Mutating a nanobody against the UPF0235 protein C0606_10300

The target was C0606_10300, a UPF0235 protein from Alphaproteobacteria. Its site was a largely helical surface near the C-terminus, mixing nonpolar and charged side chains.

Target sequence: MPFDDAVTIAADHMLVRVRLTPKANRDDIDGVQEGADGMSSVTARVRAVPEKGAANAALQKMLAKTLRVGKTDVTVVSGTTARLKVVRIDGDGPALAVALKARVEDT

Starting binder, a 125-residue nanobody: EVQLVESGGGLVQPGGSLTLSCAASGFTLSNYISAWYRQAPGKKRELVAGITTRGSALYMDSVKGRFTISRDNAKNSVYLQMNSLRAEDTAVYYCATVRSSDVSSLRLFGPGALWGQGTLVTVSS

Modelled complex:
Amino acid sequence: MPFDDAVTIAADHMLVRVRLTPKANRDDIDGVQEGADGMSSVTARVRAVPEKGAANAALQKMLAKTLRVGKTDVTVVSGTTARLKVVRIDGDGPALAVALKARVEDT
Amino acid sequence: EVQLVESGGGLVQPGGSLTLSCAASGFTLSNYISAWYRQAPGKKRELVAGITTRGSALYMDSVKGRFTISRDNAKNSVYLQMNSLRAEDTAVYYCATVRSSDVSSLRLFGPGALWGQGTLVTVSS
């Protein structure tokens, strides 16, 4: 199950593996892809350039808006300078995961 | 009247099985994301399984492989099949829904979501 493999769910947070495309024509969550390494990621795009954390900040803002959590509840915890990232989202992890899965399915 | 009604709870021995049902009335579940939550005495309410409008399911690790969430739009109902029950599964189980157009965790977390009254599951010898 591609989405389930892209997330780690805890009681008080969710970790999401994200592949981010910067300098896109829109900010959006595109879906889920299995990479060449067999690991699944939620795919996302942002208009922001990949410099000085701008793309990370745009990703954090987009996820916070999508999941209706605070901006400080979303943190890039791994891959800050890479396209492949792990993002921590604080809150009711299982509920966040269901909400994100539903959003990904609407793409 | 808009409501969710859970049923199927009861007393069961460890290793046993139960099927919980959540029937919606006054509205149609087809455009709703649904979830089962549980609350044990002295604990916070926690989501155990969720299901999208397209039928994709998601589970807590503690119930994965043992519980199955499903939906039947023709019966306007969501189900939770619980197998290999353990003492720690003892809780009041609640059904909750949120409209899919409101894709966010807010409705599943807050008073704006539609909740049932709960059904008690007791796992004890």

Residues are numbered sequentially along each chain, not by an antibody scheme. All structures and binding effects were computed rather than measured.

1. The first mutation, T52→A, replaced a CDR2 threonine that rested against target A102 and E105 and hydrogen-bonded to E105. Predicted binding dropped, so the start remained the working design. No reliable pose emerged, but losing the hydroxyl probably cost the bond to the glutamate.

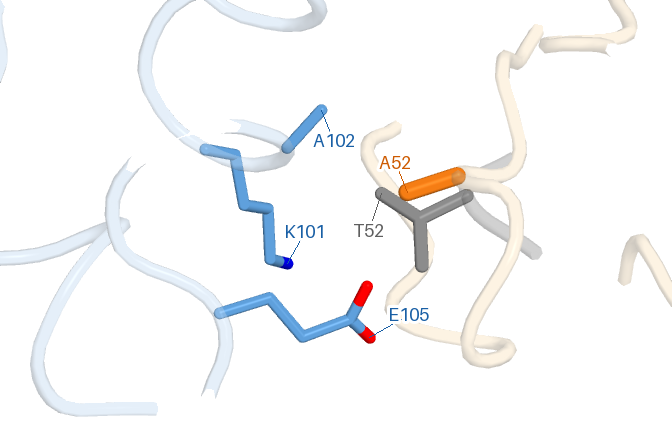
T52→A, with the old side chain gray, the new one orange, and target K101, A102 and E105 blue. Only one of the repeated predictions is pictured each time, with dashes for its possible hydrogen bonds; some don't hold up in repeat predictions, and the text doesn't count them.

2. R54→Y changed a CDR2 arginine that lay against target E105 and hydrogen-bonded to its backbone. The variant was predicted to be a worse binder than the working design and was dropped. Its placement was uncertain; a rigid ring may not follow arginine's path to that backbone.

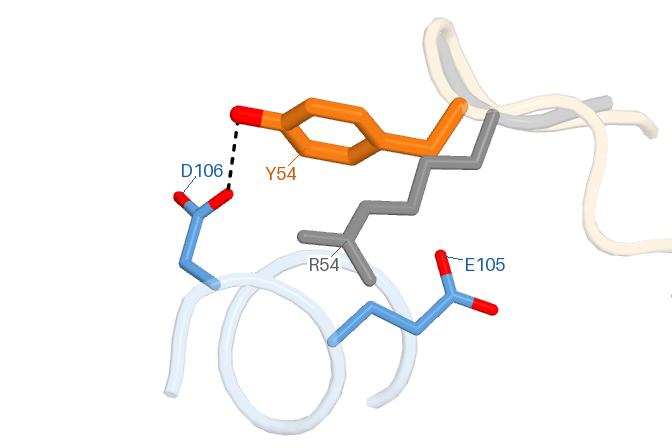
R54→Y beside target E105 and D106.

3. R54→S shortened the same arginine, the partner of target E105. After this mutation the nanobody was expected to bind more loosely, so arginine stayed. The geometry was unresolved, though serine was plausibly too short to reach.

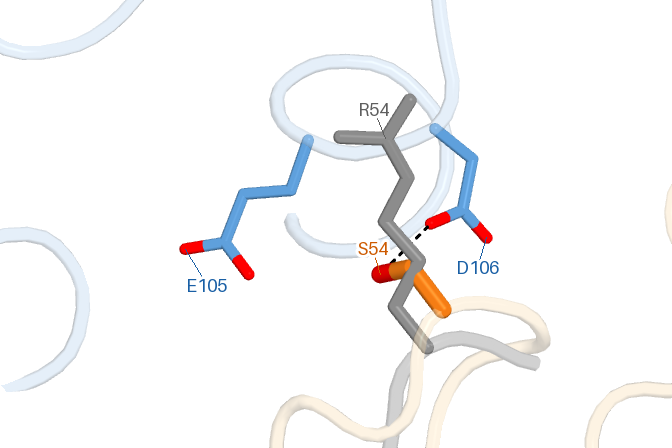
R54→S beside target E105 and D106.

4. F109→H altered a CDR3 phenylalanine that grazed target A95. In the modelled complex, the variant bound about as favorably as the working design and was not adopted. Histidine made no steady contact, and binder L108 lost its packing against A95, suggesting these contacts mattered little at this stage.

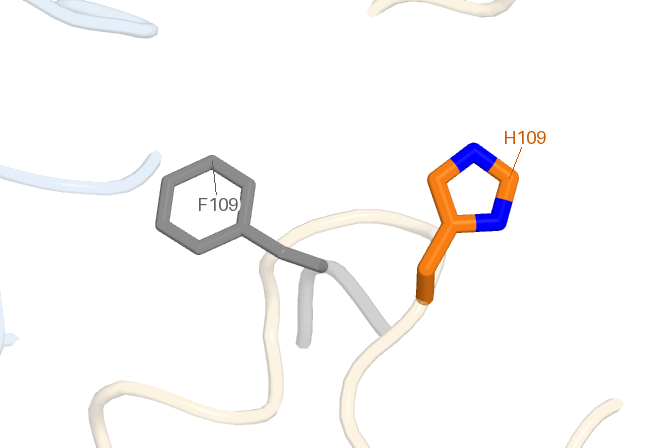
F109→H, with the old binder laid onto the new pose.

5. L58→N replaced a CDR2 leucine nestled against target I9, A97 and V98. Introducing it lowered predicted affinity, and leucine was retained. The variant could not be placed reliably; a polar amide likely suited this nonpolar patch poorly.

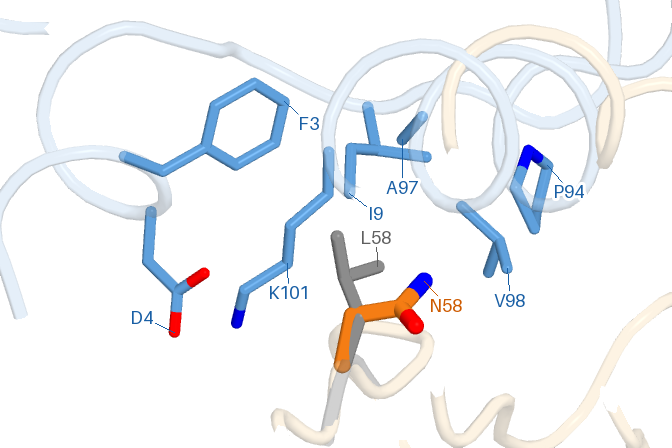
L58→N laid onto the earlier pose, near target I9, A97 and V98.

6. S105→A removed the hydroxyl from a CDR3 serine touching target L96. This improved predicted binding, and the variant became the working design. Alanine packed against target L67 and L96, and its backbone hydrogen-bonded to that of L67. A methyl group probably settled between the leucines more easily than a polar side chain.

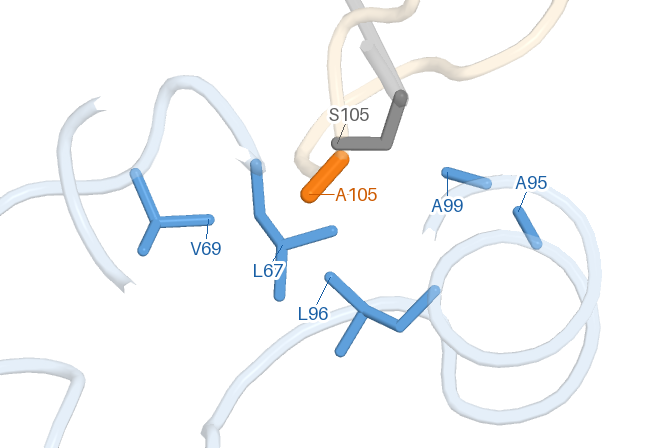
S105→A among target L67, V69, A95, L96 and A99.

7. V103→L enlarged a CDR3 valine resting on target A99. Computed binding fell sharply, and valine stayed. No dependable pose resulted, but the longer side chain may have crowded the helix or disturbed the binder's loop.

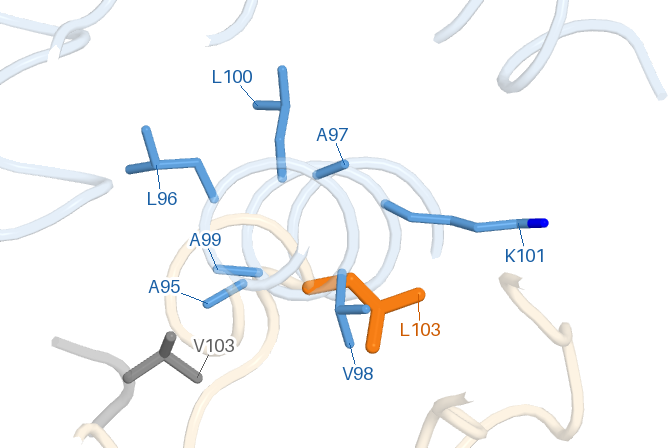
V103→L laid onto the earlier pose, along target A95 through K101.

8. This step combined T53→N, R54→K and L108→V. Binder T53 had no steady contact, R54 engaged the backbone of target E105, and L108 in CDR3 touched target A95. The variant was predicted to be a better binder, and all three mutations were carried forward. Asparagine brushed target A102 and D106, lysine preserved arginine's contacts, and valine met target A95, L96 and A99. Binder I33 shifted from target A102 to V98 and A99, and binder L47 gained target A95. Meanwhile, binder V103 left target A99, and binder A105 lost its backbone bond. Better seating along the helix may explain the gain, though no mutation could be credited alone.

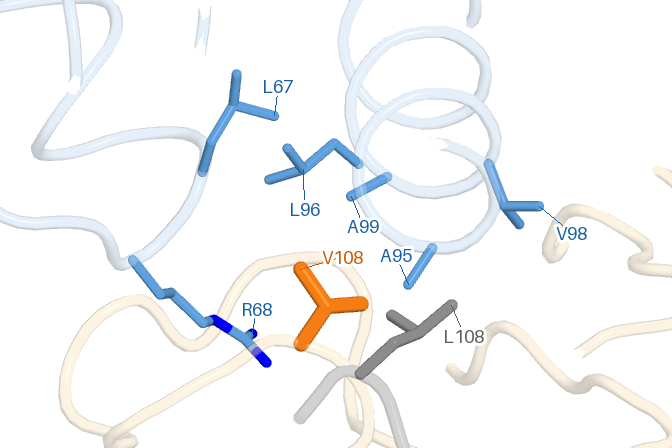
L108→V among target L67, R68, A95, L96, V98 and A99.

9. T52→L replaced the threonine that now touched target K101, A102 and E105 while hydrogen-bonding to E105. Afterward the nanobody was expected to bind far more loosely, and the mutation was discarded. No clear pose formed. Like alanine, leucine lacks the hydroxyl, and its bulk may have added crowding.

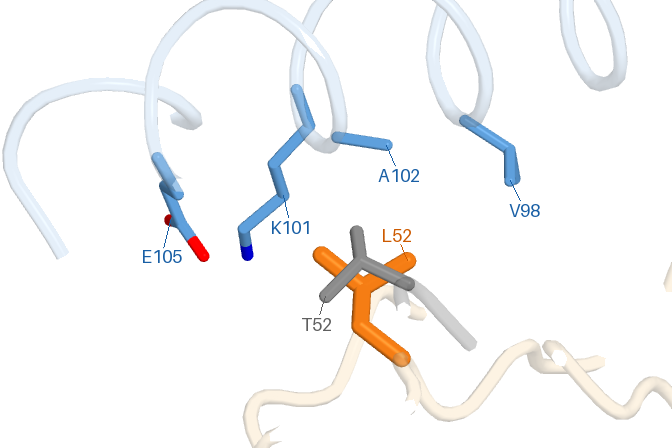
T52→L near target V98, K101, A102 and E105.

10. G50→I added a side chain where a CDR2 glycine skimmed target V98. The modelled variant bound much less favorably than the working design, so glycine remained. Its placement was uncertain, but there was probably no room for isoleucine so near the helix.

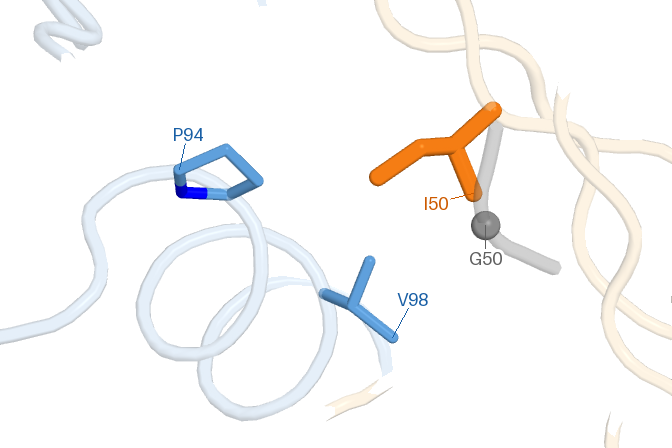
G50→I near target P94 and V98.

11. N53→I exchanged the CDR2 asparagine that lightly touched target A102 and D106. Introducing it greatly lowered predicted affinity, and it was set aside. No trustworthy pose emerged. Since threonine and asparagine were both accommodated, this spot near an aspartate may prefer polar residues.

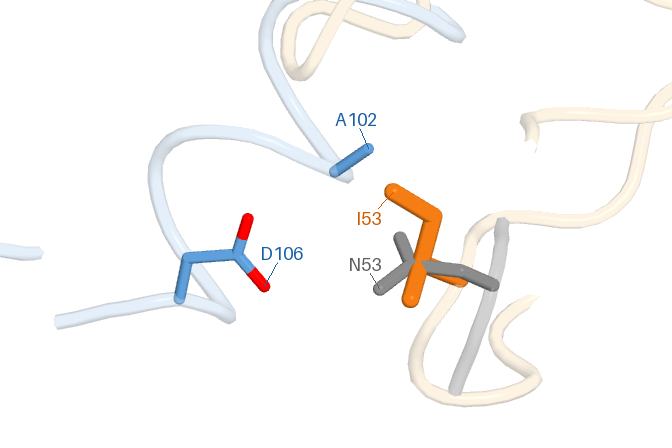
N53→I laid onto the earlier pose, beside target A102 and D106.

12. S56→T added a methyl group to a CDR2 serine that leaned on target K101 and hydrogen-bonded to E105. This severely impaired predicted binding, and serine stayed. The complex was unresolved; branching may have kept the hydroxyl from pointing toward the glutamate.

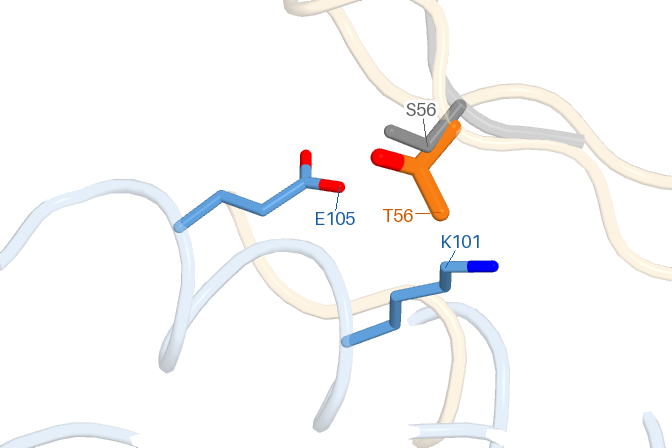
S56→T laid onto the earlier pose, beside target K101 and E105.

13. N53→T, K54→R and V103→L came together. The asparagine had brushed target A102 and D106, the lysine had bonded to the backbone of target E105, and the valine had grazed target K65, T66 and R68. Computed binding dropped steeply, and none was kept. The nanobody took a different pose, with no steady contact at these positions. Leucine was a plausible culprit, having fared badly alone, but the reversions could have contributed.

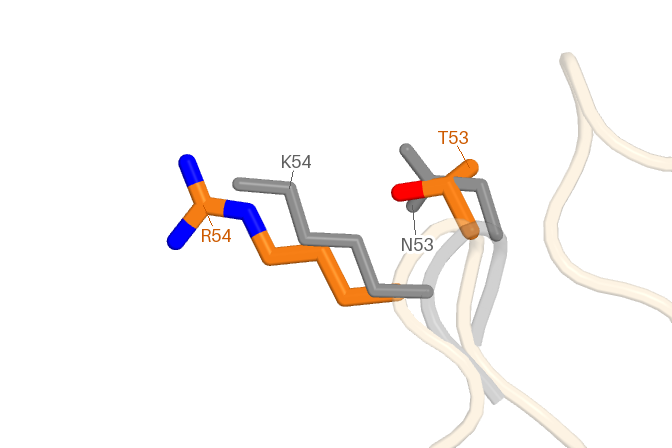
K54→R and N53→T, with the old binder laid onto the new pose.

14. K54→R, S56→K and F109→N changed the lysine and serine bonded to target E105, plus the phenylalanine now resting on target A95. The variant was predicted to be a far worse binder and was dropped. It had no reliable pose. Lysine beside target K101 may have been repelled, and asparagine may have sacrificed nonpolar packing, but the effects could not be separated.

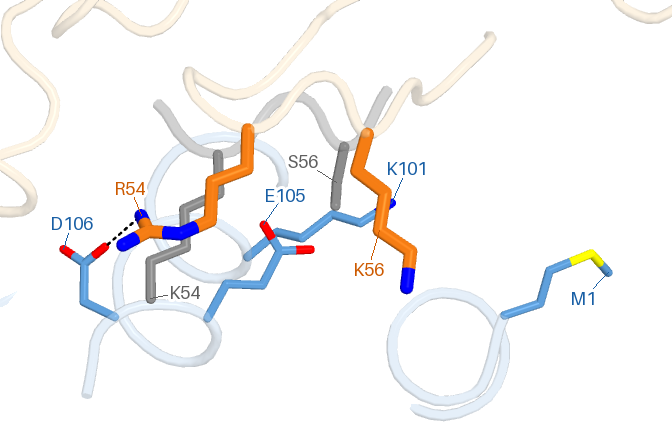
S56→K and K54→R near target M1, K101, E105 and D106.

15. I33→W enlarged a CDR1 isoleucine lying against target V98 and A99. After this mutation, binding was expected to be much looser, so isoleucine remained. Although the variant's position was uncertain, tryptophan was probably too bulky to fit against the helix.

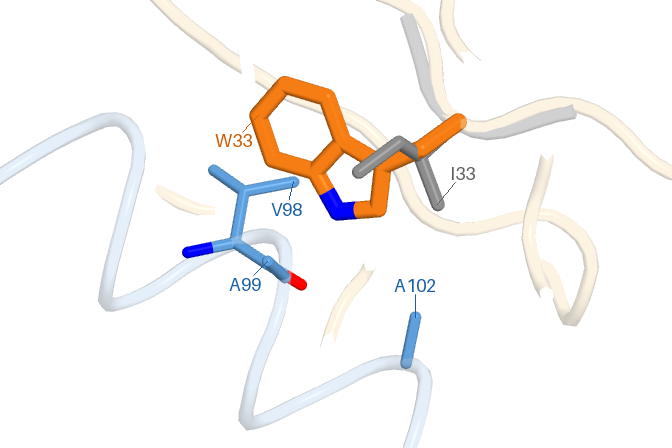
I33→W laid onto the earlier pose, near target V98, A99 and A102.

16. L106→P replaced a CDR3 leucine in glancing contact with target R68. In the modelled complex the variant bound more favorably, and it became the working design. Proline likewise only grazed R68, while binder F109 gained packing against target V98. Local contacts did not explain the gain; proline's restricted backbone may have steadied the loop.

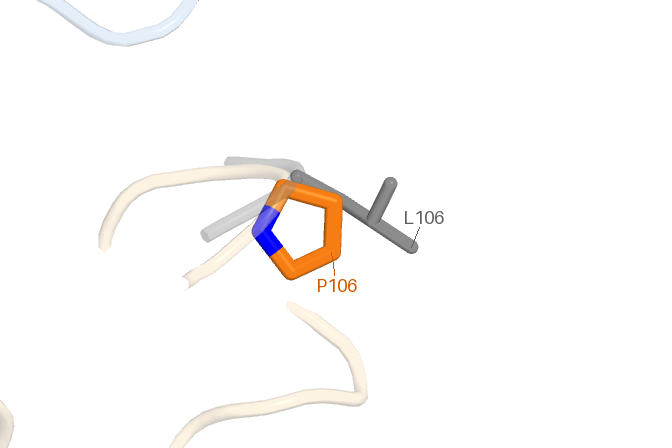
Close-up of L106→P.

17. S56→Q lengthened the serine that touched target K101 and hydrogen-bonded to E105. Introducing it lowered predicted affinity, leaving the working design unchanged. Glutamine lay against both residues but lost the hydrogen bond, and a new salt bridge between binder K54 and target D106 apparently did not compensate. As with threonine, serine's small size and hydroxyl placement seemed hard to replace.

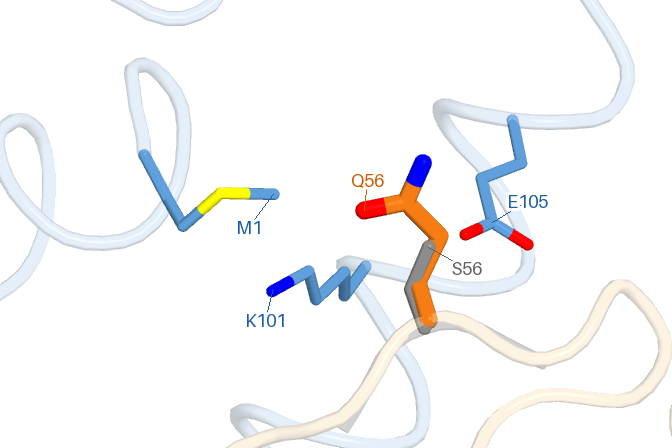
S56→Q near target M1, K101 and E105.

The best design came from step 16. It carried T53→N, R54→K, S105→A, L106→P and L108→V, and was predicted to bind far better than the start.

Final sequence: EVQLVESGGGLVQPGGSLTLSCAASGFTLSNYISAWYRQAPGKKRELVAGITNKGSALYMDSVKGRFTISRDNAKNSVYLQMNSLRAEDTAVYYCATVRSSDVSAPRVFGPGALWGQGTLVTVSS

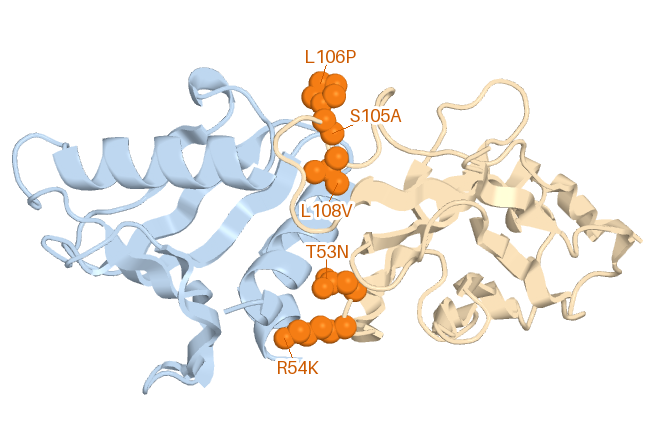
The final complex, with the target pale blue, the binder pale orange, and side chains differing from the start as orange spheres.

At the charged end of the site, the predictions favored precisely placed polar groups in CDR2. Binder T52 and S56 offered small hydroxyl-bearing side chains to target E105, while a long, flexible lysine or arginine at 54 reached its backbone. In the final complex, binder N53 hydrogen-bonded to target D106, and the backbone of binder A57 to target K101.

Over target I9 and the stretch from P94 to A99, they favored nonpolar side chains: binder I33, L47, L58, M60, V108 and F109. At the edge, binder Y37 hydrogen-bonded to target D92, and the backbones of binder R99 and D102 to target R68, though these positions were never varied. CDR3 fared better with alanine at 105 and proline at 106.

The predictions argued against extra bulk at binder positions 33, 50 and 103, nonpolar replacements at 52 and 53, short or aromatic residues at 54, larger substitutes for serine at 56, and a polar residue at 58.